# An antibody Fv against an Acidovorax lysozyme inhibitor domain

The surface this Fv covers combines strands and loops, with exposed arginines flanking a patch of proline, methionine, alanine and leucine. It belongs to a C-type lysozyme inhibitor domain-containing protein from an unclassified Acidovorax. All structures and effects described here are computed predictions, not measurements.

Target sequence: MQRVTTYACDRGPMLVVHWPAQPDGPALLEMNGRTVPLQPERVASGFGYGDGGTYIRGKGNTMYMHTPRALRVNCEAR

Starting Fv: VH: QVQLQQWGAGLLKPSETLSLTCGVYGESLSGYLYSWVRQPPGKRLEWIGEIDSNGSTNYHPSLKSRVTISLDMSKNQFSLNLTSVTAADTAVYFCARVGLFNENDEDPWGQGTLVTVSS VL: DIQMTQSPSFVSASVGDRVTITCRASQGDDLYLAWYQQKPGKAPKLVIYATSKLESGVPSRFSGSGSGTEFTLTISSLQPEDFATYYCQHHDRYYSFGQGTKLEIK

A model of the two together, with the target as the first chain:
């Protein structure tokens, strides 16, 4: 059973994160039917995942996404 | 292959409204962010703002009170209006497209339009 | 917000030289940094994104590095087509550009 969180964001499409079953496994970021695997990253607090270009960071019900070329997208769990 | 072409009036008097249009050719507007950037002569690039394909905007705070970016899905175009211009708004204005994801998509720029505000 | 400061303001160099340009951010953490090349009368072209990733079609003599508040663009062996103005750019809530570094032929 894989946990899934749906995020509403300040711009762009809704984001869906499939959290890994294993602690060192990838999170899967889903947007408009596309899926991007993100690897766990060290963060001071909360969670962090990235692929060296796109990354997500969050804590509690909040998350933000940063992509290599676009401004930060700020999201909240629904 | 996507291409951006821009047009609009290049000579304005103080207090007029700057109005520029950018046409997007070869691809639909959907799924991208569309931005305006300007460069005063001999100075650094300044980001003005952006609009996503749903019409949500984000403007630089220093310009927010004077700027409107709009999107026309039927014409595959987006536009910049900057009200109450002064000589400080003289610059080359560029339109650009930005992708949200780390994809192989191009992030093309328009050719630029010199806008001069007379003193 | 984040201010970007480039150094040097200009570089005079010869074909074949190694050139390094530095960009300093007023605050760090979670910054992605891009480098743009701009020739007179032209739109800027992306060279490096996400601090160290090479844009498609850009020669491998270009490289980027850095973390925190300090970032560099390096051209390992300068070619005639590399003479241009280079801008760093960060993007968080807004895009902010450095003031530019003009690279000229010696």
């Amino acid at each position: 059973m894989q946990r899934v969180t749906t995020y509403a964001c300040d711009r762009g499409p809704m984001l869906v994160v499939h959290w890994p079953a294993q602690p060192d496994g990838p999170a899967l970021l889903e947007m408009n039917g596309r899926t991007v695997p993100l690897q766990p990253e060290r963060v001071a607090s909360g969670f962090g995942y990235g692929d060296g270009g796109t990354y997500i960071r969050g804590k509690g019900n909040t998350m933000y996404m940063h992509t290599p070329r676009a401004l930060r997208v700020n999201c909240e769990a629904r | 292959q996507v291409q951006l072409q821009q047009w609009g009036a290049g000579l304005l008097k103080p207090s007029e409204t700057l109005s520029l249009t950018c046409g997007v050719y070869g691809e639909s507007l959907s799924g991208y962010l569309y931005s305006w950037v300007r460069q005063p002569p001999g100075k650094r690039l300044e980001w003005i703002g952006e609009i996503d394909s749903n019409g949500s905007t984000n403007y630089h705070p220093s310009l927010k009170s004077r700027v409107t970016i709009s999107l026309d899905m039927s014409k595959n175009q987006f536009s910049l209006n900057l009200t109450s211009v002064t000589a400080a708004d003289t610059a080359v204005y560029f339109c650009a497209r930005v992708g949200l994801f780390n994809e192989n998509d191009e992030d093309p720029w328009g050719q630029g339009t010199l806008v001069t505000v007379s003193s | 917000d984040i201010q970007m400061t480039q150094s040097p303001s200009f570089v005079s160099a010869s074909v074949g030289d190694r050139v390094t340009i530095t960009c300093r951010a007023s605050q760090g953490d979670d910054l992605y940094l891009a480098w743009y090349q701009q020739k007179p009368g032209k739109a800027p072209k992306l060279v490096i994104y996400a601090t160290s990733k090479l844009e498609s079609g850009v020669p491998s003599r270009f490289s980027g590095s850095g973390s925190g508040t300090e970032f560099t663009l390096t051209i390992s062996s300068l070619q005639p087509e590399d003479f241009a103005t280079y801008y760093c750019q960060h993007h968080d809530r807004y895009y902010s550009f450095g003031q530019g570094t003009k690279l000229e032929i010696k």

Numbering is sequential along each chain and follows no antibody scheme. Each variant is compared with the parent sequence, meaning the best design up to that point.

At the start, target P68 through R72 lie against the light chain and CDR-H3. Target R69 forms salt bridges with heavy-chain D107 and light-chain E55, target R72 with light-chain D92, and target R11 with heavy-chain E50.

## Around the target's P68–R69 loop

The light-chain Y49W variant is predicted to bind about as strongly as the parent sequence. Either ring rests on target P68. Heavy-chain contacts with target R11, M31 and R34 appear elsewhere, but bring no clear benefit.

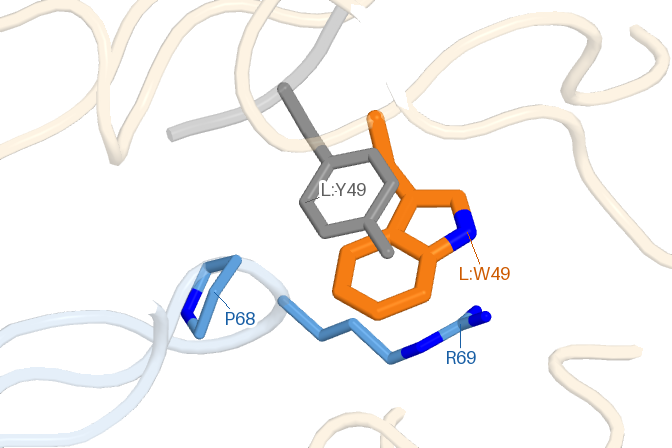
Light-chain Y49W beside target P68 and R69, with the old side chain gray, the new one orange and target residues blue. Throughout, dashed lines are the polar contacts of just the one model drawn; the description keeps to bonds found in a majority of the models.

Adding heavy-chain D107E should make binding no different. Glutamate is one methylene longer but keeps both the packing and the salt bridge with target R69, suggesting some slack in this pairing.

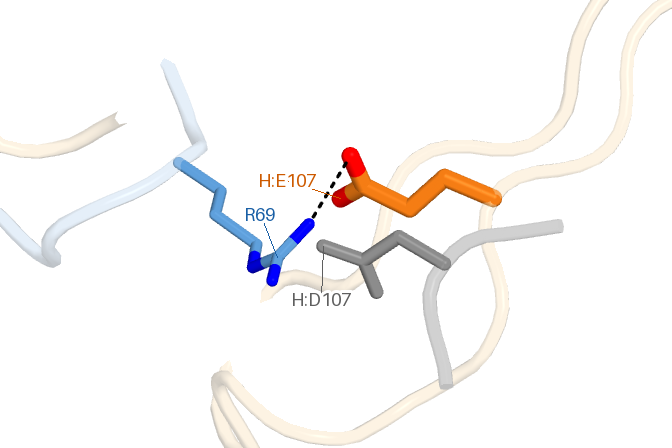
Heavy-chain D107E with target R69.

Heavy-chain L100F is modelled as an affinity-neutral mutation. The backbone hydrogen bond to target T67 persists, and the ring reaches target R11, G12, P13, A70 and V73. The contacts do not explain why this broader packing earns nothing.

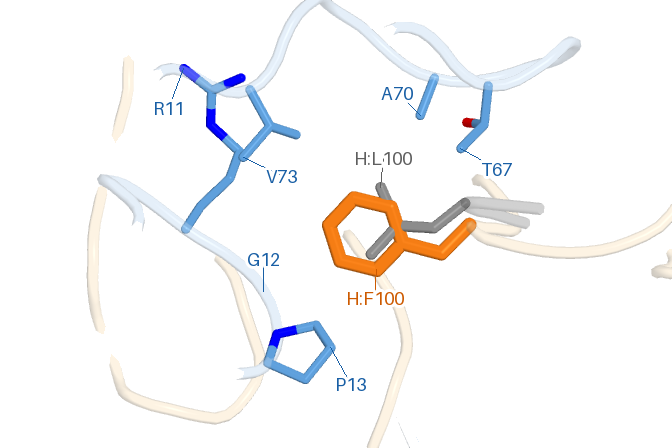
Heavy-chain L100F among target R11, G12, P13, T67, A70 and V73.

I'd call light-chain E55W neutral for predicted binding. This framework position trades its salt bridge to target R69 for packing against the same residue. Aromatic rings make good partners for arginine, which may offset the lost charge.

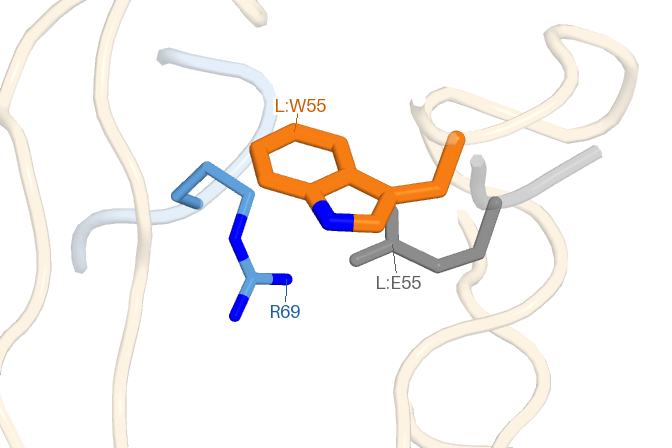
Light-chain E55W with target R69.

In the model, heavy-chain D105I leaves the Fv no more or less sticky toward the target. Aspartate only grazes target R69, whereas isoleucine hydrogen-bonds to it through the backbone. Neither side chain seems to contribute much.

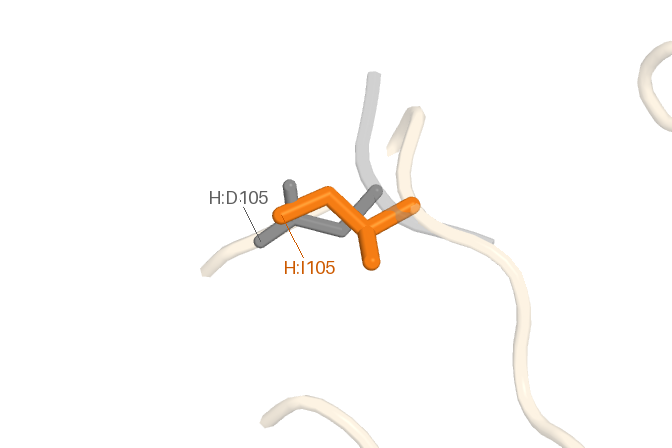
Heavy-chain D105I, with no target residue near enough to draw.

Light-chain Y49Q versus the parent sequence: predicted to be equivalent. Tyrosine's contact with target P68 gives way to packing and a hydrogen bond with target R69. Light-chain H91 and Y95 each lose a hydrogen bond to the target backbone, so gains and losses may cancel.

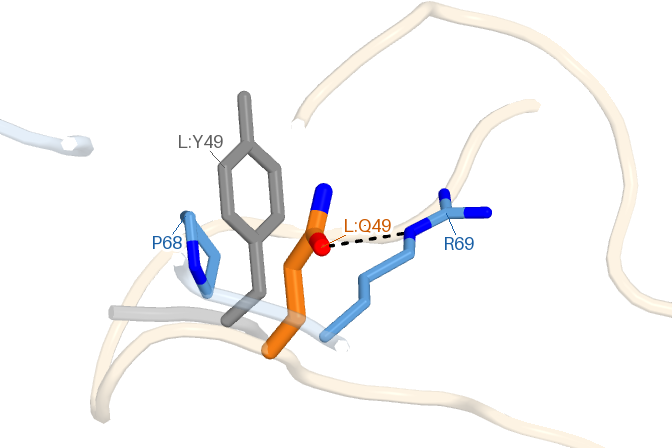
Light-chain Y49Q beside target P68 and R69.

## CDR-L1 near target Y55

The light-chain L31I variant is expected to bind as well as the parent sequence. Both isomers merely brush target Y55, so moving the branch point probably matters little. The starting design remains the parent sequence.

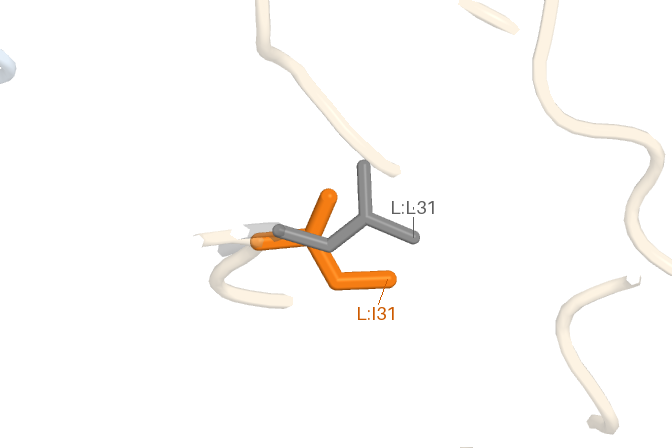
Light-chain L31I, with no target residue close enough to appear.

## The heavy-chain loops and the surface around target R11

Adding heavy-chain S56N should make binding tighter. Serine has no consistent target contact, while asparagine lies against target R11, and nearby heavy-chain N58 now does too. Fuller enclosure of that arginine plausibly outweighs the contact lost between light-chain Y95 and target A70. S56N is carried forward.

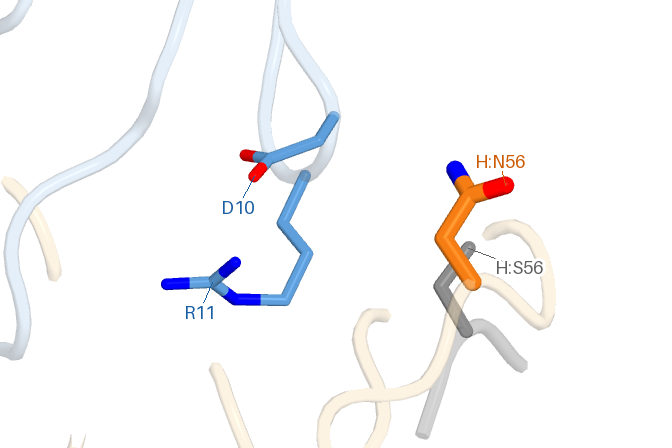
Heavy-chain S56N beside target D10 and R11.

On this new parent sequence, heavy-chain L100F is again affinity-neutral in the prediction. Leucine already touches target M65 and bonds to target T67 through its backbone. Phenylalanine keeps both interactions and adds target G12, P13, A70 and V73, yet the larger footprint brings no clear gain and is not retained.

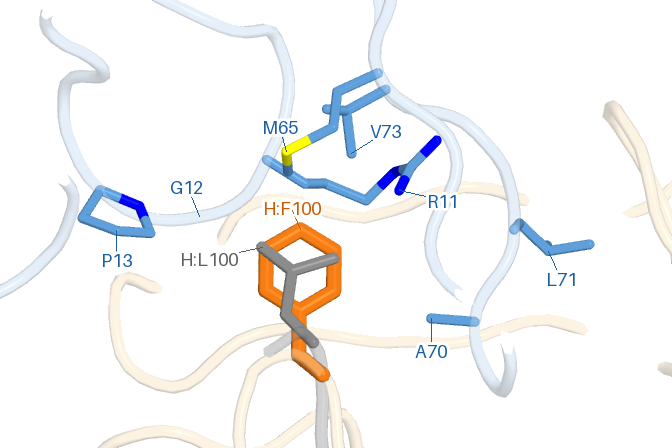
Heavy-chain L100F among target R11, G12, P13, M65, A70, L71 and V73.

Taking heavy-chain E50M, N58Q and G99M together with light-chain Y95I, I'd call the variant a loser for predicted binding. Heavy-chain positions 50 and 58 both leave target R11 for target L71, giving up the E50 salt bridge. Light-chain I95 still touches target L71 but lacks tyrosine's hydrogen bonds to the backbone of target R69 and L71. Heavy-chain M99, like the glycine it replaces, hardly reaches the target. Lost polar contacts are a likely cause, though no single mutation can be blamed.

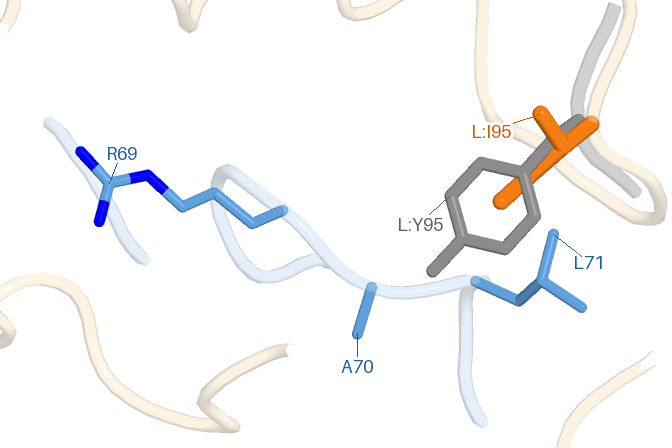
Light-chain Y95I with target R69, A70 and L71.

The heavy-chain N102Y variant is computed to bind as strongly as the parent sequence. Asparagine skims target R34, and tyrosine skims target P68 and R69. The ring apparently finds no surface to settle on, and the mutation is set aside.

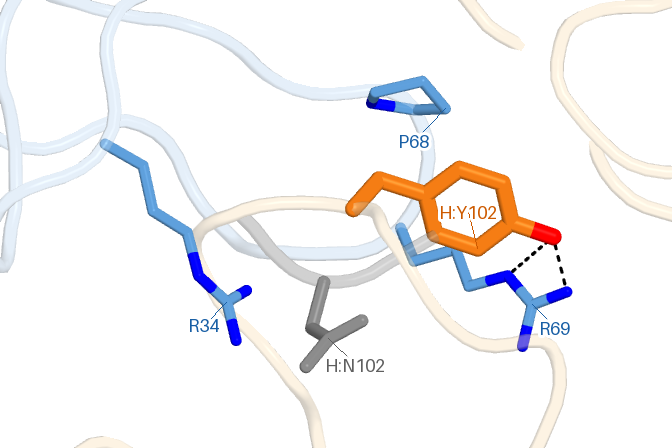
Heavy-chain N102Y near target R34, P68 and R69.

Adding heavy-chain D52E should weaken binding. Glutamate keeps the hydrogen bond to the backbone of target G12 and now leans on target R11, but heavy-chain E50, N56 and N58 all lose their packing against that arginine. The longer, flexible acid may displace neighbors that hold it better. Aspartate stays in the parent sequence.

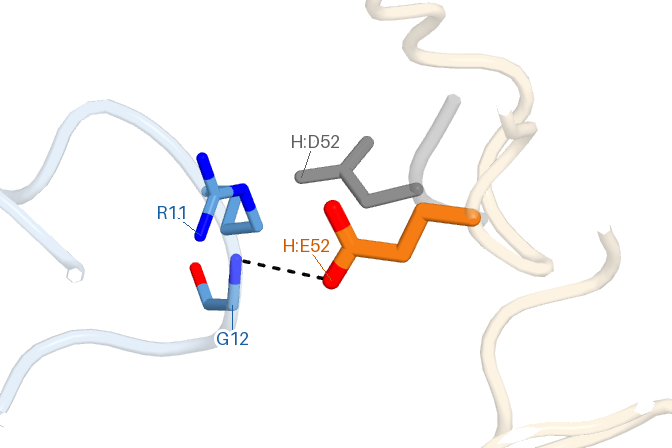
Heavy-chain D52E with target R11 and G12.

Heavy-chain N58L is predicted to enhance affinity. Both residues sit against target R11, so the contacts alone do not explain the gain. Leucine may better suit the aliphatic part of the arginine and cost less to desolvate than an amide. N58L joins S56N in the parent sequence.

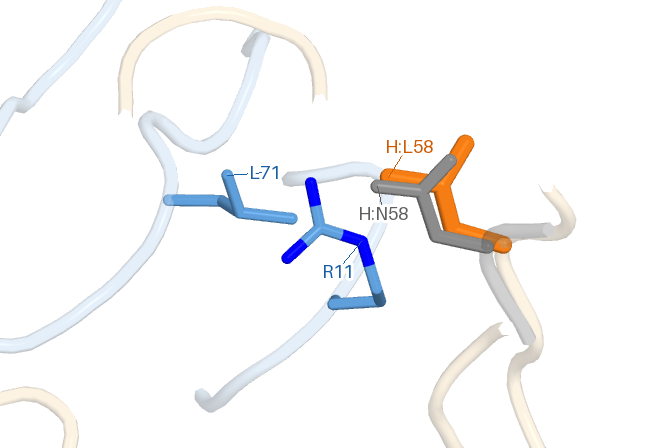
Heavy-chain N58L with target R11 and L71.

## Both chains along target P68–R72 and G12–P13

With heavy-chain L33V and light-chain Y49K, D92Y and R93N combined, I'd call the variant a predicted loss for binding. Heavy-chain V33 gives up leucine's glancing contacts with target R11 and A70. Light-chain K49 puts a positive charge beside target R69, where tyrosine lay against both that residue and target P68. Light-chain Y92 keeps the backbone hydrogen bond with target R72 but swaps the salt bridge for packing and another hydrogen bond. Light-chain N93 also bonds to target R72, whereas the arginine it replaces only grazed target L71.

Poorer charge matching at target R69 and R72 is a reasonable explanation, but the mutations are not tested separately. None is kept.

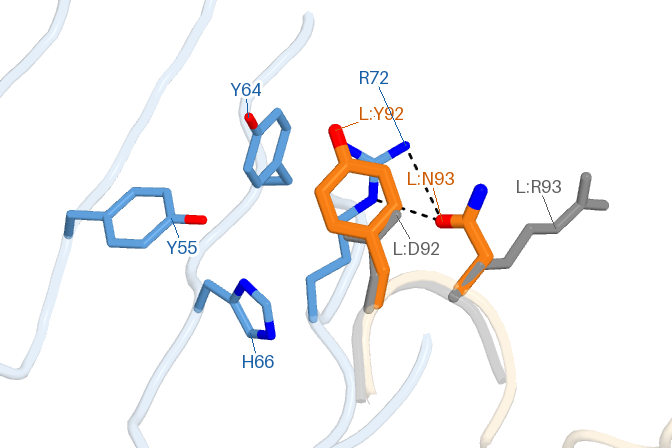
Light-chain D92Y and R93N with target Y55, Y64, H66 and R72.

Heavy-chain D52Y, L100F and E103P, together with light-chain Y32L, render the modelled Fv stickier toward the target. Heavy-chain Y52 gives up aspartate's contact with target R11 and its hydrogen bond to target G12. It instead covers target G12 and P13 and hydrogen-bonds to target N32, while heavy-chain N56 takes over the bond to the target G12 backbone. Heavy-chain F100 keeps leucine's contacts and adds packing with target G12, P13, T67 and L71.

Heavy-chain P103 replaces a loosely engaged glutamate, resting on target P68 and making a backbone hydrogen bond to target R69. Light-chain L32 touches only target H66 and A70, shedding tyrosine's broader packing and its hydrogen bond to target G53.

The Fv also shifts on the target, so the gain may reflect a better overall fit. No single mutation can take the credit, and L100F alone was neutral in earlier parent sequences. All four are carried forward.

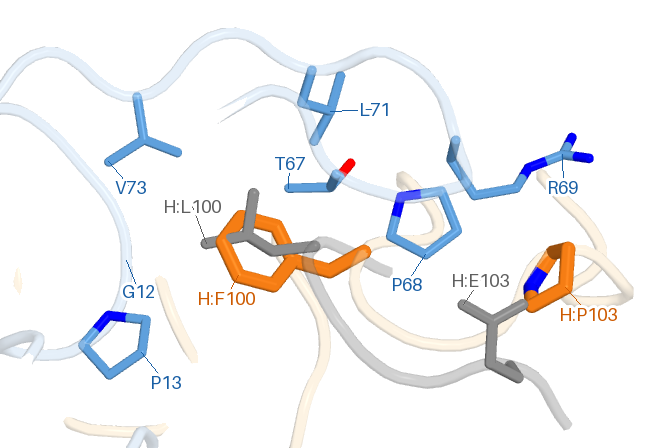
Heavy-chain L100F and E103P with target G12, P13, T67, P68, R69, L71 and V73.

Heavy-chain P103V versus the parent sequence: equivalent in predicted binding. Valine loses the packing against target P68 but keeps the backbone hydrogen bond to target R69, suggesting that the proline ring is dispensable. The parent sequence is unchanged.

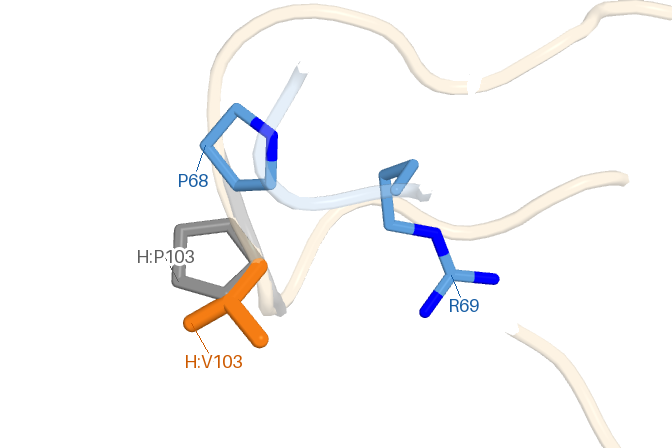
Heavy-chain P103V beside target P68 and R69.

## The whole interface

The best design carries heavy-chain D52Y, S56N, N58L, L100F and E103P with light-chain Y32L. It is predicted to bind far better than the starting Fv, and its interface is modelled with confidence.

Final Fv: VH: QVQLQQWGAGLLKPSETLSLTCGVYGESLSGYLYSWVRQPPGKRLEWIGEIYSNGNTLYHPSLKSRVTISLDMSKNQFSLNLTSVTAADTAVYFCARVGFFNPNDEDPWGQGTLVTVSS VL: DIQMTQSPSFVSASVGDRVTITCRASQGDDLLLAWYQQKPGKAPKLVIYATSKLESGVPSRFSGSGSGTEFTLTISSLQPEDFATYYCQHHDRYYSFGQGTKLEIK

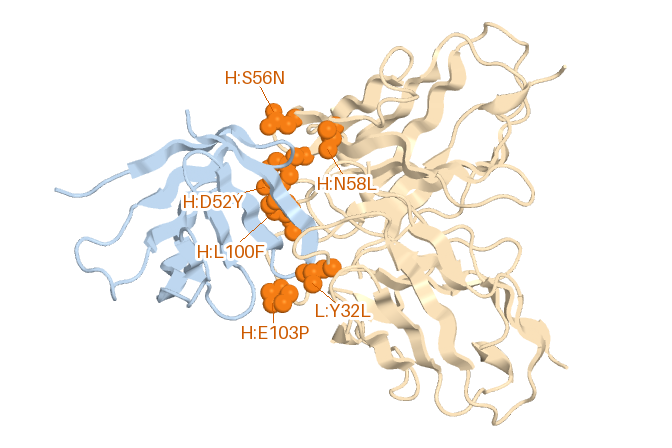
The final complex, with the target pale blue, the Fv pale orange and side chains that differ from the start as orange spheres.

The predictions favor a binder that surrounds target R11 and covers the adjoining G12 and P13. The only single mutations that help, heavy-chain S56N and N58L, both contact that arginine when introduced, although neither does after the Fv shifts. In the final model, target R11 is held by the acid of heavy-chain E50, with heavy-chain L33 and light-chain Y95 alongside. Aromatic heavy-chain Y52, F100 and F101 cover target P13 and its largely hydrophobic surroundings. Heavy-chain Y52 and F100 are best treated as a set with heavy-chain P103 and the compact light-chain L32, with valine an acceptable substitute for the proline.

The favored design also gives the other contacted arginines acidic partners: heavy-chain D107 and light-chain E55 for target R69, and light-chain D92 for target R72. The surroundings of target R69 tolerate several single mutations, including the loss of one salt bridge, but none improves predicted binding.

The predictions argue against glutamate at heavy-chain position 52. Less firmly, because the evidence comes from combined mutations, they argue against removing the acids that face target R11 and R72, losing the hydroxyl of light-chain Y95, or placing a positive charge beside target R69. Extra packing alone is no assurance of a predicted gain.